Scientist: The target is a DUF1433 domain-containing protein from the Bacillus cereus group, and the binder is a nanobody.
Target sequence: MTIIIIFFIGWCKNENNKEEEIINKAKEETIQYFKKTEGIDVTITDHEFGPKDFQTISISGYVTNDKTKEFTASVQYANNYHIGSISTTKNLELKN
Starting nanobody: QVQLVESGGGLVQAGGSLRLSCAASGYTGNIYETGWFRQAPGKEREGVAAMNPAGDNPLYADSVKGRFTISRDKGKNTVYLQMDSLKPEDTATYYCAARLRIGLGKFTYQWGQGTQVTVSS

This is the structural model for those sequences.
């Protein structure tokens, strides 16, 4: 009885930790991408997992100190957190 | 609002090929990604492939990697799915879908009506 309860609790915590790790890593990679590639500081506001089969998470936010310049980045968390695509508002022009 | 129309489905023998087309019309300015999903009878709809409007870094489900290729026509609002080395398990209704950005961090899907792909042994 006790062993079963401990195992189930460990299973639930492990899944939450995995999702939290993906979210945090994707946010970090997005911030670093904008800093390194575009020279822009960004503030993250939201995340949303994509369809399960694509293994992506969307990270949304804005340019720090200018909330009118918004973006969403698609992060491939099963492919070394590669940034796959970025959508922006028209007033946010990316060099790359 | 965008409208999506699929074509190119059909019956093909295992090992064969098909090319699906998804023509987009109406407003396309808020499309974040366009892709293909499929659903076989008695199964849940699953993602197959997707790409952004620029056509770089396409996404694939593991089950189709190396066999299917998503592409787009530069001069048209058309996305393609080239399906090679088809297997009976690829039999499904194939849907084009557009992931639309409707706000900061908010998305919705617009779906086509579907095209049937049947792969015989």
């Amino acid at each position: 009885m006790t062993i079963i309860i401990i195992f189930f609790i460990g299973w639930c915590k492990n899944e939450n930790n995995k999702e939290e790790e993906i979210i945090n890593k994707a946010k970090e990679e997005t911030i670093q991408y904008f800093k390194k590639t575009e020279g822009i500081d960004v503030t993250i506001t939201d995340h949303e997992f994509g369809p399960k089969d694509f293994q992506t998470i969307s990270i949304s936010g804005y340019v720090t100190n200018d909330k009118t310049k918004e973006f969403t980045a698609s992060v491939q968390y099963a492919n070394n957190y590669h940034i796959g695509s970025i959508s922006t508002t028209k007033n946010l022009e990316l060099k790359n | 609002q965008v409208q999506l129309v699929e074509s190119g489905g059909g019956l093909v023998q295992a090992g064969g090929s098909l090319r699906l087309s998804c023509a987009a019309s109406g407003y396309t300015g808020n499309i974040y990604e366009t892709g293909w999903f499929r659903q076989a009878p008695g199964k849940e709809r699953e993602g197959v492939a997707a790409m952004n409007p620029a056509g770089d870094n396409p996404l694939y489900a593991d089950s189709v990697k190396g066999r299917f290729t998503i592409s787009r026509d530069k001069g048209k609002n058309t996305v393609y799915l080239q399906m090679d080395s088809l297997k009976p398990e690829d039999t499904a209704t194939y849907y084009c879908a557009a992931r639309l950005r409707i706000g900061l961090g908010k998305f919705t899907y617009q779906w086509g009506q579907g095209t049937q792909v049947t792969v015989s042994s």
Every structure and every binding outcome discussed here comes from computation, not from measurement. In the first round the swap is Tyr109Phe, in CDR3, counting straight along the chain. The old tyrosine makes only slight contact with the target's Pro51. How does it compare with the incumbent, the best design so far?

Colleague: The swap is predicted to be strongly deleterious, so the starting design stays the incumbent. The model can't place the phenylalanine variant with any confidence, so there are no new contacts to read. The only atom removed is the hydroxyl oxygen, so that polar group probably matters, perhaps within the nanobody itself.

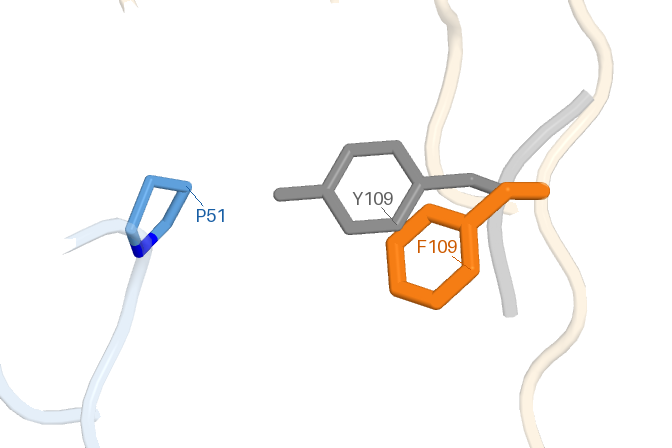
Close-up of Tyr109Phe laid onto the earlier design's pose, with the old side chain gray, the new one orange and the target's Pro51 blue. Each close-up shows one of several predicted models, with close polar atoms joined by dashes; the text goes by what most predictions agree on, which may be fewer bonds.

Scientist: Next is Asn57Tyr, in CDR2. The asparagine side chain hydrogen-bonds to the backbone of the target's Gly84 and rests against that glycine. What does tyrosine do?

Colleague: The modelled interface improves, and Tyr57 is carried forward. The hydrogen bond to Gly84 goes, but the ring now lies against the target's His82 and Gly84. A likely reason is that a large aromatic side chain covers more surface than a small amide.

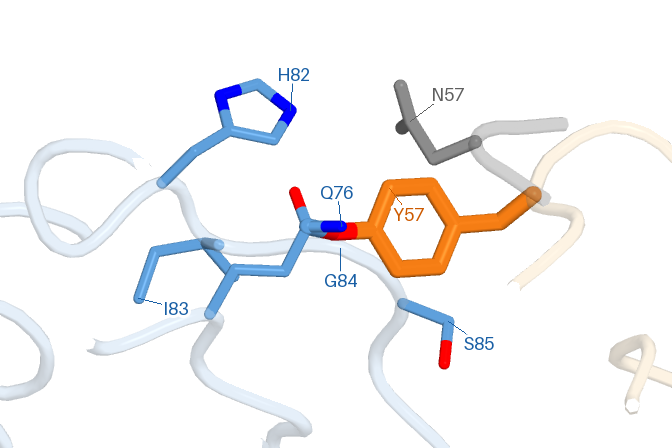
Close-up of Asn57Tyr with the target's Gln76, His82, Ile83, Gly84 and Ser85.

Scientist: The neighbouring residue follows: Pro58Thr, still in CDR2. The proline has no lasting contact with the target. Does swapping it matter?

Colleague: Computed binding goes up, and Thr58 joins Tyr57 in the incumbent. Threonine doesn't touch the target either; the changes are around it. Tyr57 gains a hydrogen bond and close contact with the target's Ser74. In exchange, Tyr32 loses its hydrogen bond to the Ser74 backbone, Asn52 its contact with Ser85, and Leu59 its contact with Gln76. Proline stiffens a backbone, so removing it may let Tyr57 settle better.

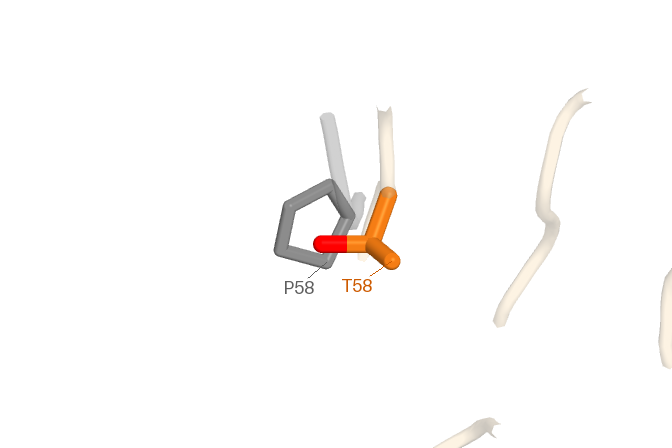
Close-up of Pro58Thr, where no target residue is close enough to be drawn.

Scientist: Now CDR1, with Glu33Tyr. The glutamate only grazes the target's Ser74. Is a big aromatic residue useful here too?

Colleague: This one is predicted to be deleterious, and Glu33 stays. The tyrosine makes only light contact with the target's Pro51 and Phe54. Those contacts don't explain the drop; the ring may simply be too bulky for the spot.

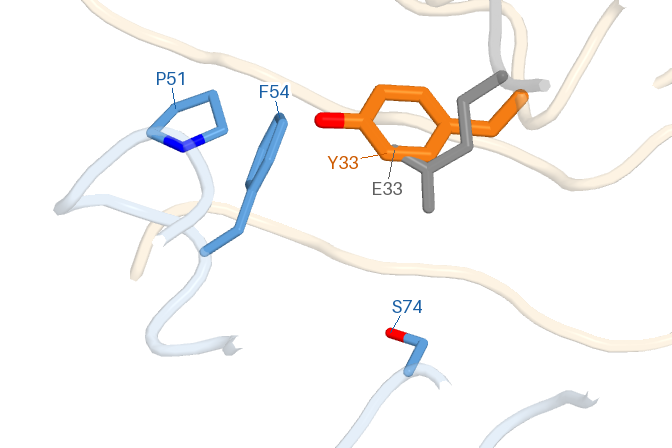
Close-up of Glu33Tyr with the target's Pro51, Phe54 and Ser74.

Scientist: Back to CDR2 for Tyr57Asp. Tyr57 now hydrogen-bonds to Ser74 and lies against Ser74, Gly84 and Ser85 of the target. Could a small, charged residue serve as well among those polar partners?

Colleague: Computed binding goes down, so the tyrosine is kept. Yet the aspartate side chain hydrogen-bonds to the target's Gln76 and to the backbone of Ser85, and still touches Gly84 and Ser85. Tyr32, Asn52 and Leu59 also recover the contacts they lost to Thr58. More hydrogen bonds evidently don't make up for the missing aromatic bulk, if that is the cause.

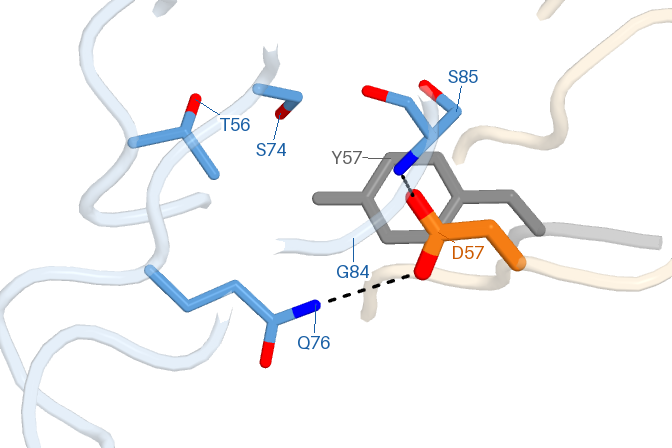
Close-up of Tyr57Asp with the target's Thr56, Ser74, Gln76, Gly84 and Ser85.

Scientist: Two positions along is Leu59His. The leucine sits against the target's Phe54 and Thr56. What happens with histidine?

Colleague: The modelled interface deteriorates sharply, and Leu59 remains. Histidine touches the same two residues, so the contact list at this position looks unchanged. Nearby, Tyr57 loses its hydrogen bond to Ser74, while Tyr32 gains bonds to that same serine. The likeliest reason is polarity: histidine is a poorer partner than leucine for greasy Phe54.

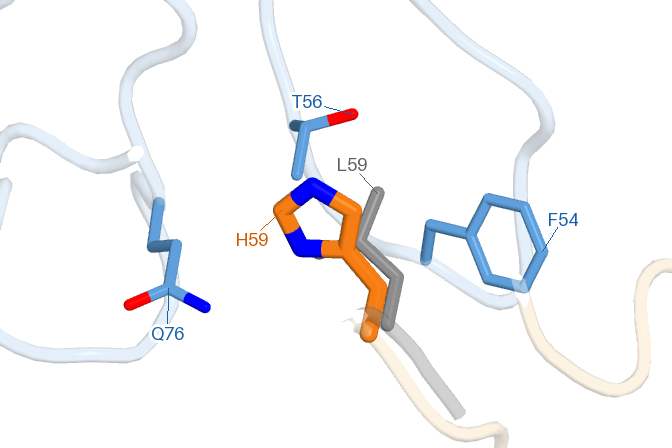
Close-up of Leu59His with the target's Phe54, Thr56 and Gln76.

Scientist: Glu33Asp is a gentler change in CDR1: same charge, one carbon shorter. The glutamate still only brushes Ser74. Is it tolerated?

Colleague: No, it is predicted to be strongly deleterious, and the incumbent keeps Glu33. The aspartate no longer reaches the target, and in CDR3 Arg99 loses its salt bridge with the target's Glu48. Since the charge is unchanged, the shorter length is the natural suspect, though how it affects Arg99 isn't clear.

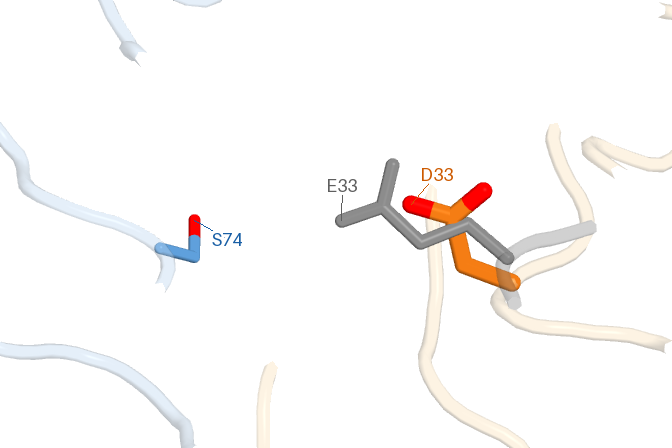
Close-up of Glu33Asp with the target's Ser74.

Scientist: Tyr57Ala strips position 57 almost bare. The tyrosine there has its Ser74 hydrogen bond and its contacts with Ser74, Gly84 and Ser85. How much is lost?

Colleague: A great deal: computed binding goes down by a large margin, and Tyr57 stays. Alanine touches only Ser85. Tyr32, Asn52 and Leu104 each pick up a contact elsewhere, without rescuing the prediction. Lost size is the simplest explanation.

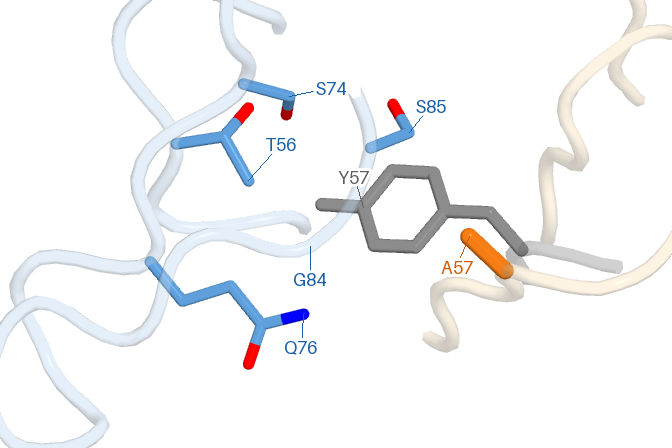
Close-up of Tyr57Ala with the target's Thr56, Ser74, Gln76, Gly84 and Ser85.

Scientist: Tyr57Asn puts the original residue back, but now beside Thr58. The tyrosine's contacts are as before. Does asparagine do better in this setting?

Colleague: The swap is predicted to be deleterious, so tyrosine holds its place. Asparagine hydrogen-bonds to the target's Gln76 and touches Gly84 and Ser85, and Leu59 regains Gln76. As with aspartate, a small polar group finds partners but probably covers too little surface.

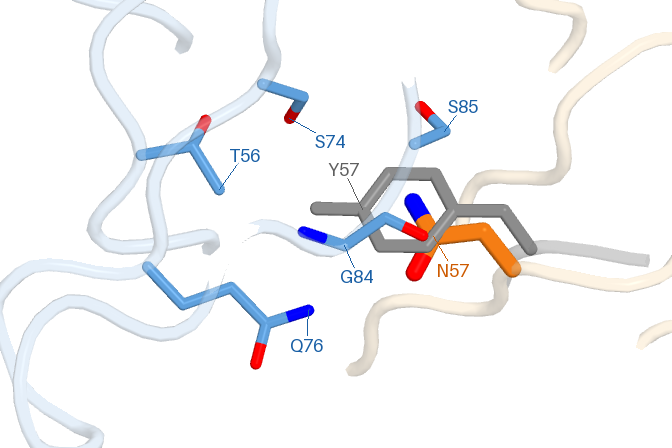
Close-up of Tyr57Asn with the target's Thr56, Ser74, Gln76, Gly84 and Ser85.

Scientist: Glu33Thr is another try in CDR1, replacing the glutamate that grazes Ser74 with a small, uncharged residue. What is the verdict?

Colleague: The modelled interface deteriorates badly, to the point that the variant has no reliable placement on the target. Glu33 is retained. Threonine is both shorter and neutral, so this swap can't separate the two effects, but the aspartate result suggests that length counts.

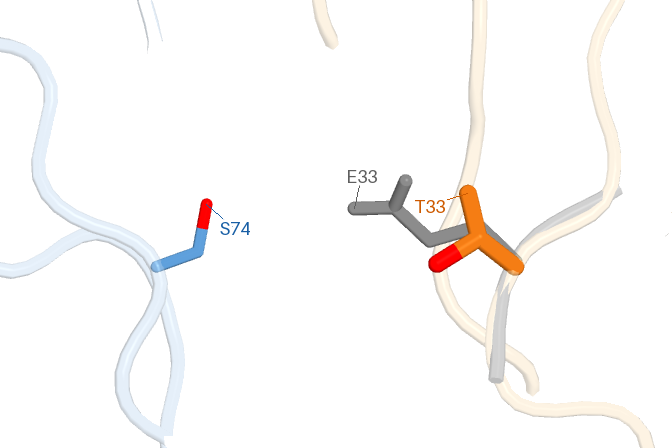
Close-up of Glu33Thr laid onto the earlier design's pose, with the target's Ser74.

Scientist: Next door in CDR1 is Tyr32Met. The tyrosine lies against the target's Thr72 and Ser87. Can a flexible, unbranched side chain replace the ring?

Colleague: Yes, it is predicted to be beneficial, and Met32 joins Tyr57 and Thr58 in the incumbent. Methionine keeps contact with both Thr72 and Ser87, and Tyr57 now also touches Gln76. A flexible apolar chain may simply fit this patch more easily than a rigid ring.

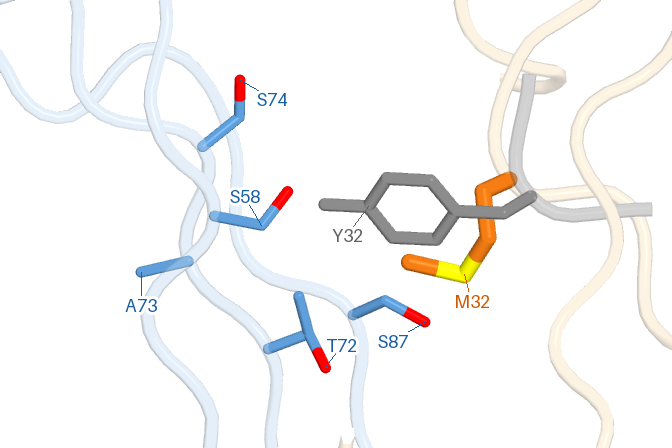
Close-up of Tyr32Met with the target's Ser58, Thr72, Ala73, Ser74 and Ser87.

Scientist: Gly105Ala adds a single methyl group in CDR3. The glycine comes only lightly near the target's Asp46 and Ser60. Is there room?

Colleague: Apparently not: computed binding goes down steeply, and the glycine stays. Alanine does sit against Asp46, but Arg99 loses its salt bridge with Glu48, Arg101 loses its own with Glu70, and Leu104 leaves Gly61. A few contacts appear elsewhere, including an Arg101 hydrogen bond to Thr72. The extra methyl probably forces the loop to shift.

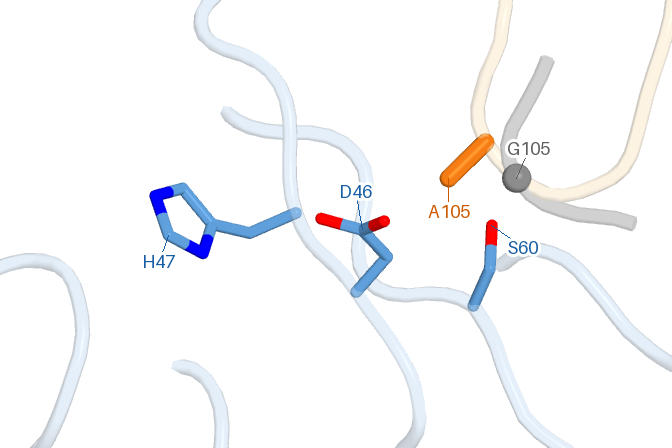
Close-up of Gly105Ala with the target's Asp46, His47 and Ser60.

Scientist: Phe107Tyr, also in CDR3, adds one hydroxyl to a ring that rests on the target's Thr72. What does that do?

Colleague: The prediction is deleterious, and Phe107 is kept. The tyrosine moves its contact from Thr72 to Glu48, and Met32 loses Ser87. The added polar group may be what draws the ring away from its apolar contact.

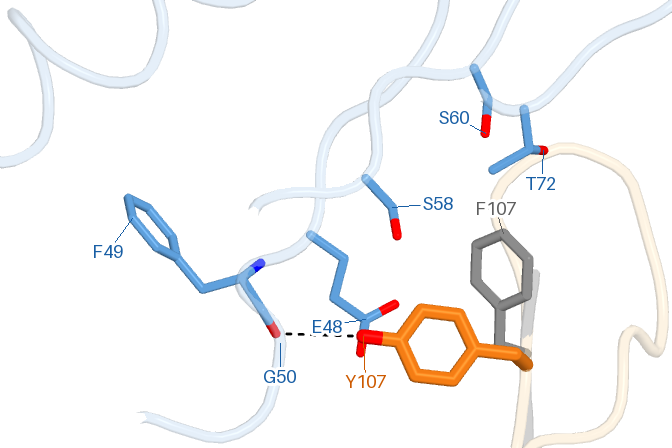
Close-up of Phe107Tyr with the target's Glu48, Phe49, Gly50, Ser58, Ser60 and Thr72.

Scientist: Tyr57Ile tests a greasy but non-aromatic residue in CDR2. The tyrosine hydrogen-bonds to Ser74 and touches Ser74, Gln76, Gly84 and Ser85. Is apolar bulk enough?

Colleague: It is not; the modelled interface deteriorates by a wide margin, and the incumbent is unchanged. Isoleucine keeps only Gly84. New hydrogen bonds from Glu33 to Ser85 and from Arg101 to Thr72 don't compensate. This strip of the target is mostly polar, so a side chain with neither ring nor hydroxyl is probably a poor match.

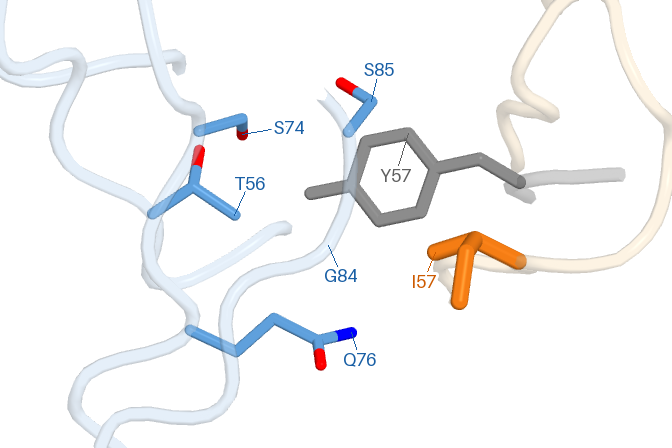
Close-up of Tyr57Ile with the target's Thr56, Ser74, Gln76, Gly84 and Ser85.

Scientist: Asn52Ser is a small polar-for-polar exchange in CDR2. The asparagine just reaches the target's Ser85. Does it register?

Colleague: Strongly: it is predicted to be very deleterious, and Asn52 stays. Serine makes the same faint contact with Ser85, and other residues even gain contacts, such as Glu33 with Ser74 and Phe37 with Phe54. Nothing in the contacts explains the drop. The lost amide may matter inside the nanobody, but that is a guess.

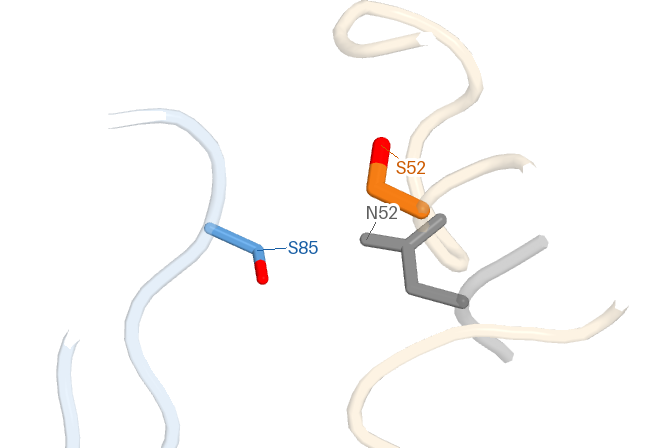
Close-up of Asn52Ser with the target's Ser85.

Scientist: Leu104Phe enlarges a CDR3 residue that sits against Thr45, Ser60, Gly61 and Glu70 of the target. Does more surface help here?

Colleague: Computed binding goes down, so leucine remains. Phenylalanine keeps Thr45, Gly61 and Glu70 and swaps Ser60 for Tyr62. The number of neighbours holds, so the trouble is more likely fit: the ring may be too large for the site.

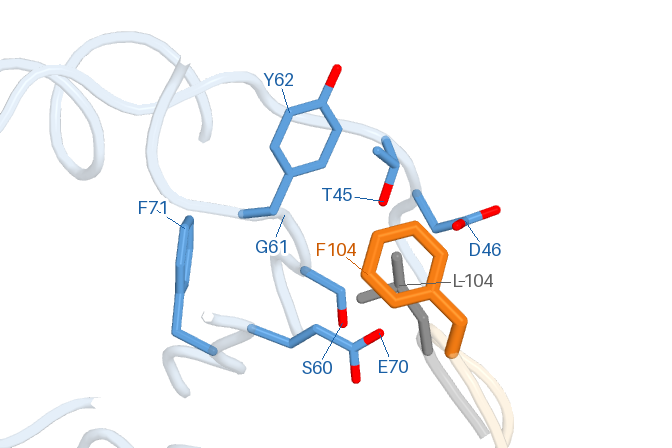
Close-up of Leu104Phe with the target's Thr45, Asp46, Ser60, Gly61, Tyr62, Glu70 and Phe71.

Scientist: Leu104Val goes the other way, to a shorter side chain in place of the leucine and its same four contacts. Is smaller better?

Colleague: It too is predicted to be deleterious, and Leu104 is retained. Valine holds on to Glu70 alone, although Phe107 gains Glu48 and Ser58. The shorter side chain probably can't reach the rest.

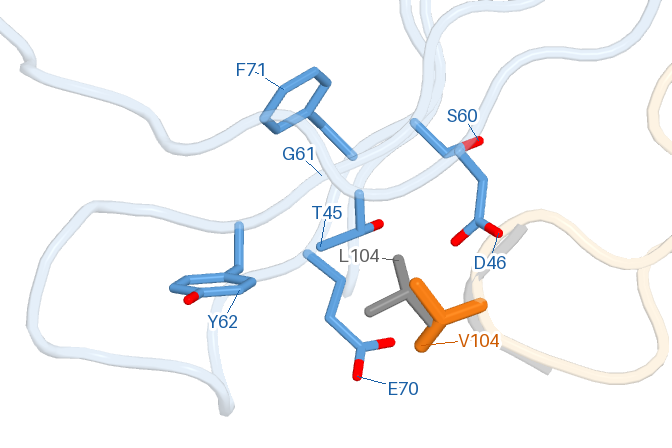
Close-up of Leu104Val with the target's Thr45, Asp46, Ser60, Gly61, Tyr62, Glu70 and Phe71.

Scientist: Tyr57Leu offers CDR2 another apolar side chain, in place of the tyrosine with its Ser74 hydrogen bond and its contacts with Ser74, Gln76, Gly84 and Ser85. Any different from isoleucine?

Colleague: Hardly: the drop in computed binding is again large, and Tyr57 stays. Leucine touches Gln76 and Gly84 but loses both serines and the hydrogen bond. The likely reason is the same, a missing ring and hydroxyl.

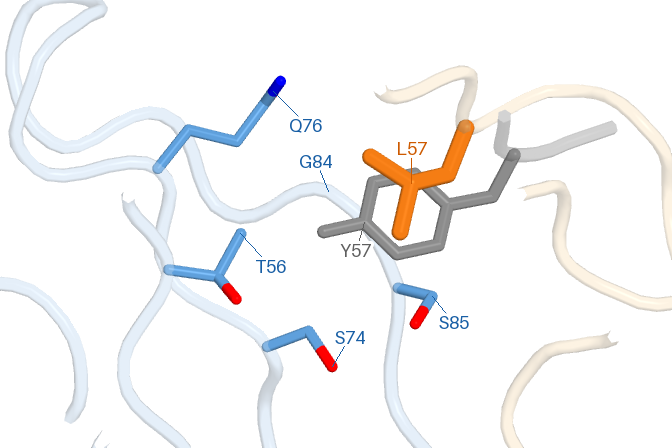
Close-up of Tyr57Leu with the target's Thr56, Ser74, Gln76, Gly84 and Ser85.

Scientist: Met32Asn puts a short amide in CDR1, where the methionine lies against the target's Thr72 and Ser87. Does polarity suit this spot?

Colleague: The modelled interface deteriorates greatly, and Met32 is kept. Asparagine loses Thr72 and only skims Ser87. It is shorter and more polar than methionine, and either could be the cause.

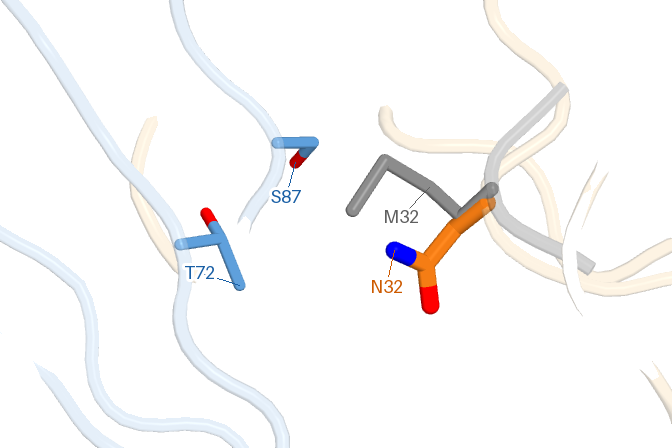
Close-up of Met32Asn with the target's Thr72 and Ser87.

Scientist: Which design stands at the end?

Colleague: The one carrying Tyr32Met, Asn57Tyr and Pro58Thr, predicted to be far better than the start.
Final nanobody: QVQLVESGGGLVQAGGSLRLSCAASGYTGNIMETGWFRQAPGKEREGVAAMNPAGDYTLYADSVKGRFTISRDKGKNTVYLQMDSLKPEDTATYYCAARLRIGLGKFTYQWGQGTQVTVSS

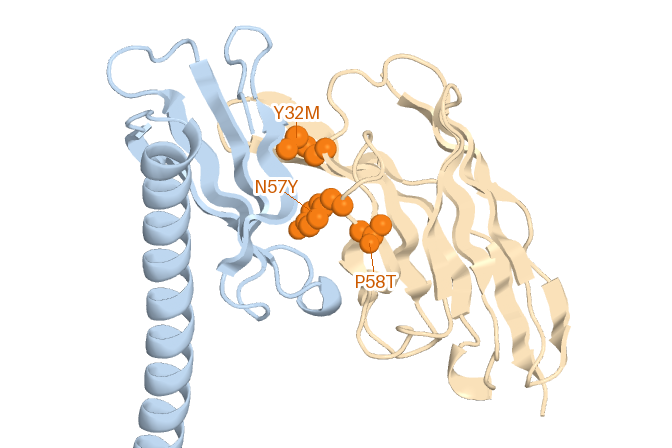
The whole final complex, with the target pale blue, the nanobody pale orange and the side chains that differ from the start shown as orange spheres.

Scientist: So what does this target want from a binder?

Colleague: The predictions favor a tyrosine at 57, against the target's Ser74, Gln76, Gly84 and Ser85. Small, charged and purely apolar replacements all fall short there. Position 32 favors a long, apolar methionine over Thr72 and Ser87; tyrosine is workable, asparagine poor. Leucine suits 59, beside Phe54, and 104, where both a larger and a smaller side chain lose out. Phenylalanine suits 107.

In CDR3, Arg99 and Arg101 pair with the target's acidic Glu48 and Glu70. Neither was swapped, but both salt bridges vanish in the poor Gly105Ala model, so keeping them, and the glycine, looks sensible.

Some positions matter more than their contacts suggest. Glu33, Asn52 and Tyr109 barely meet the target, yet every swap tried there is predicted to hurt. Thr58 helps without touching the target at all. One open question is Glu46, whose negative charge sits close to the target's Asp53; no swap tests it.

What to avoid, then, is trimming Tyr57, putting polar groups at 32 or 59, adding bulk at 105, and judging a residue by its contacts alone.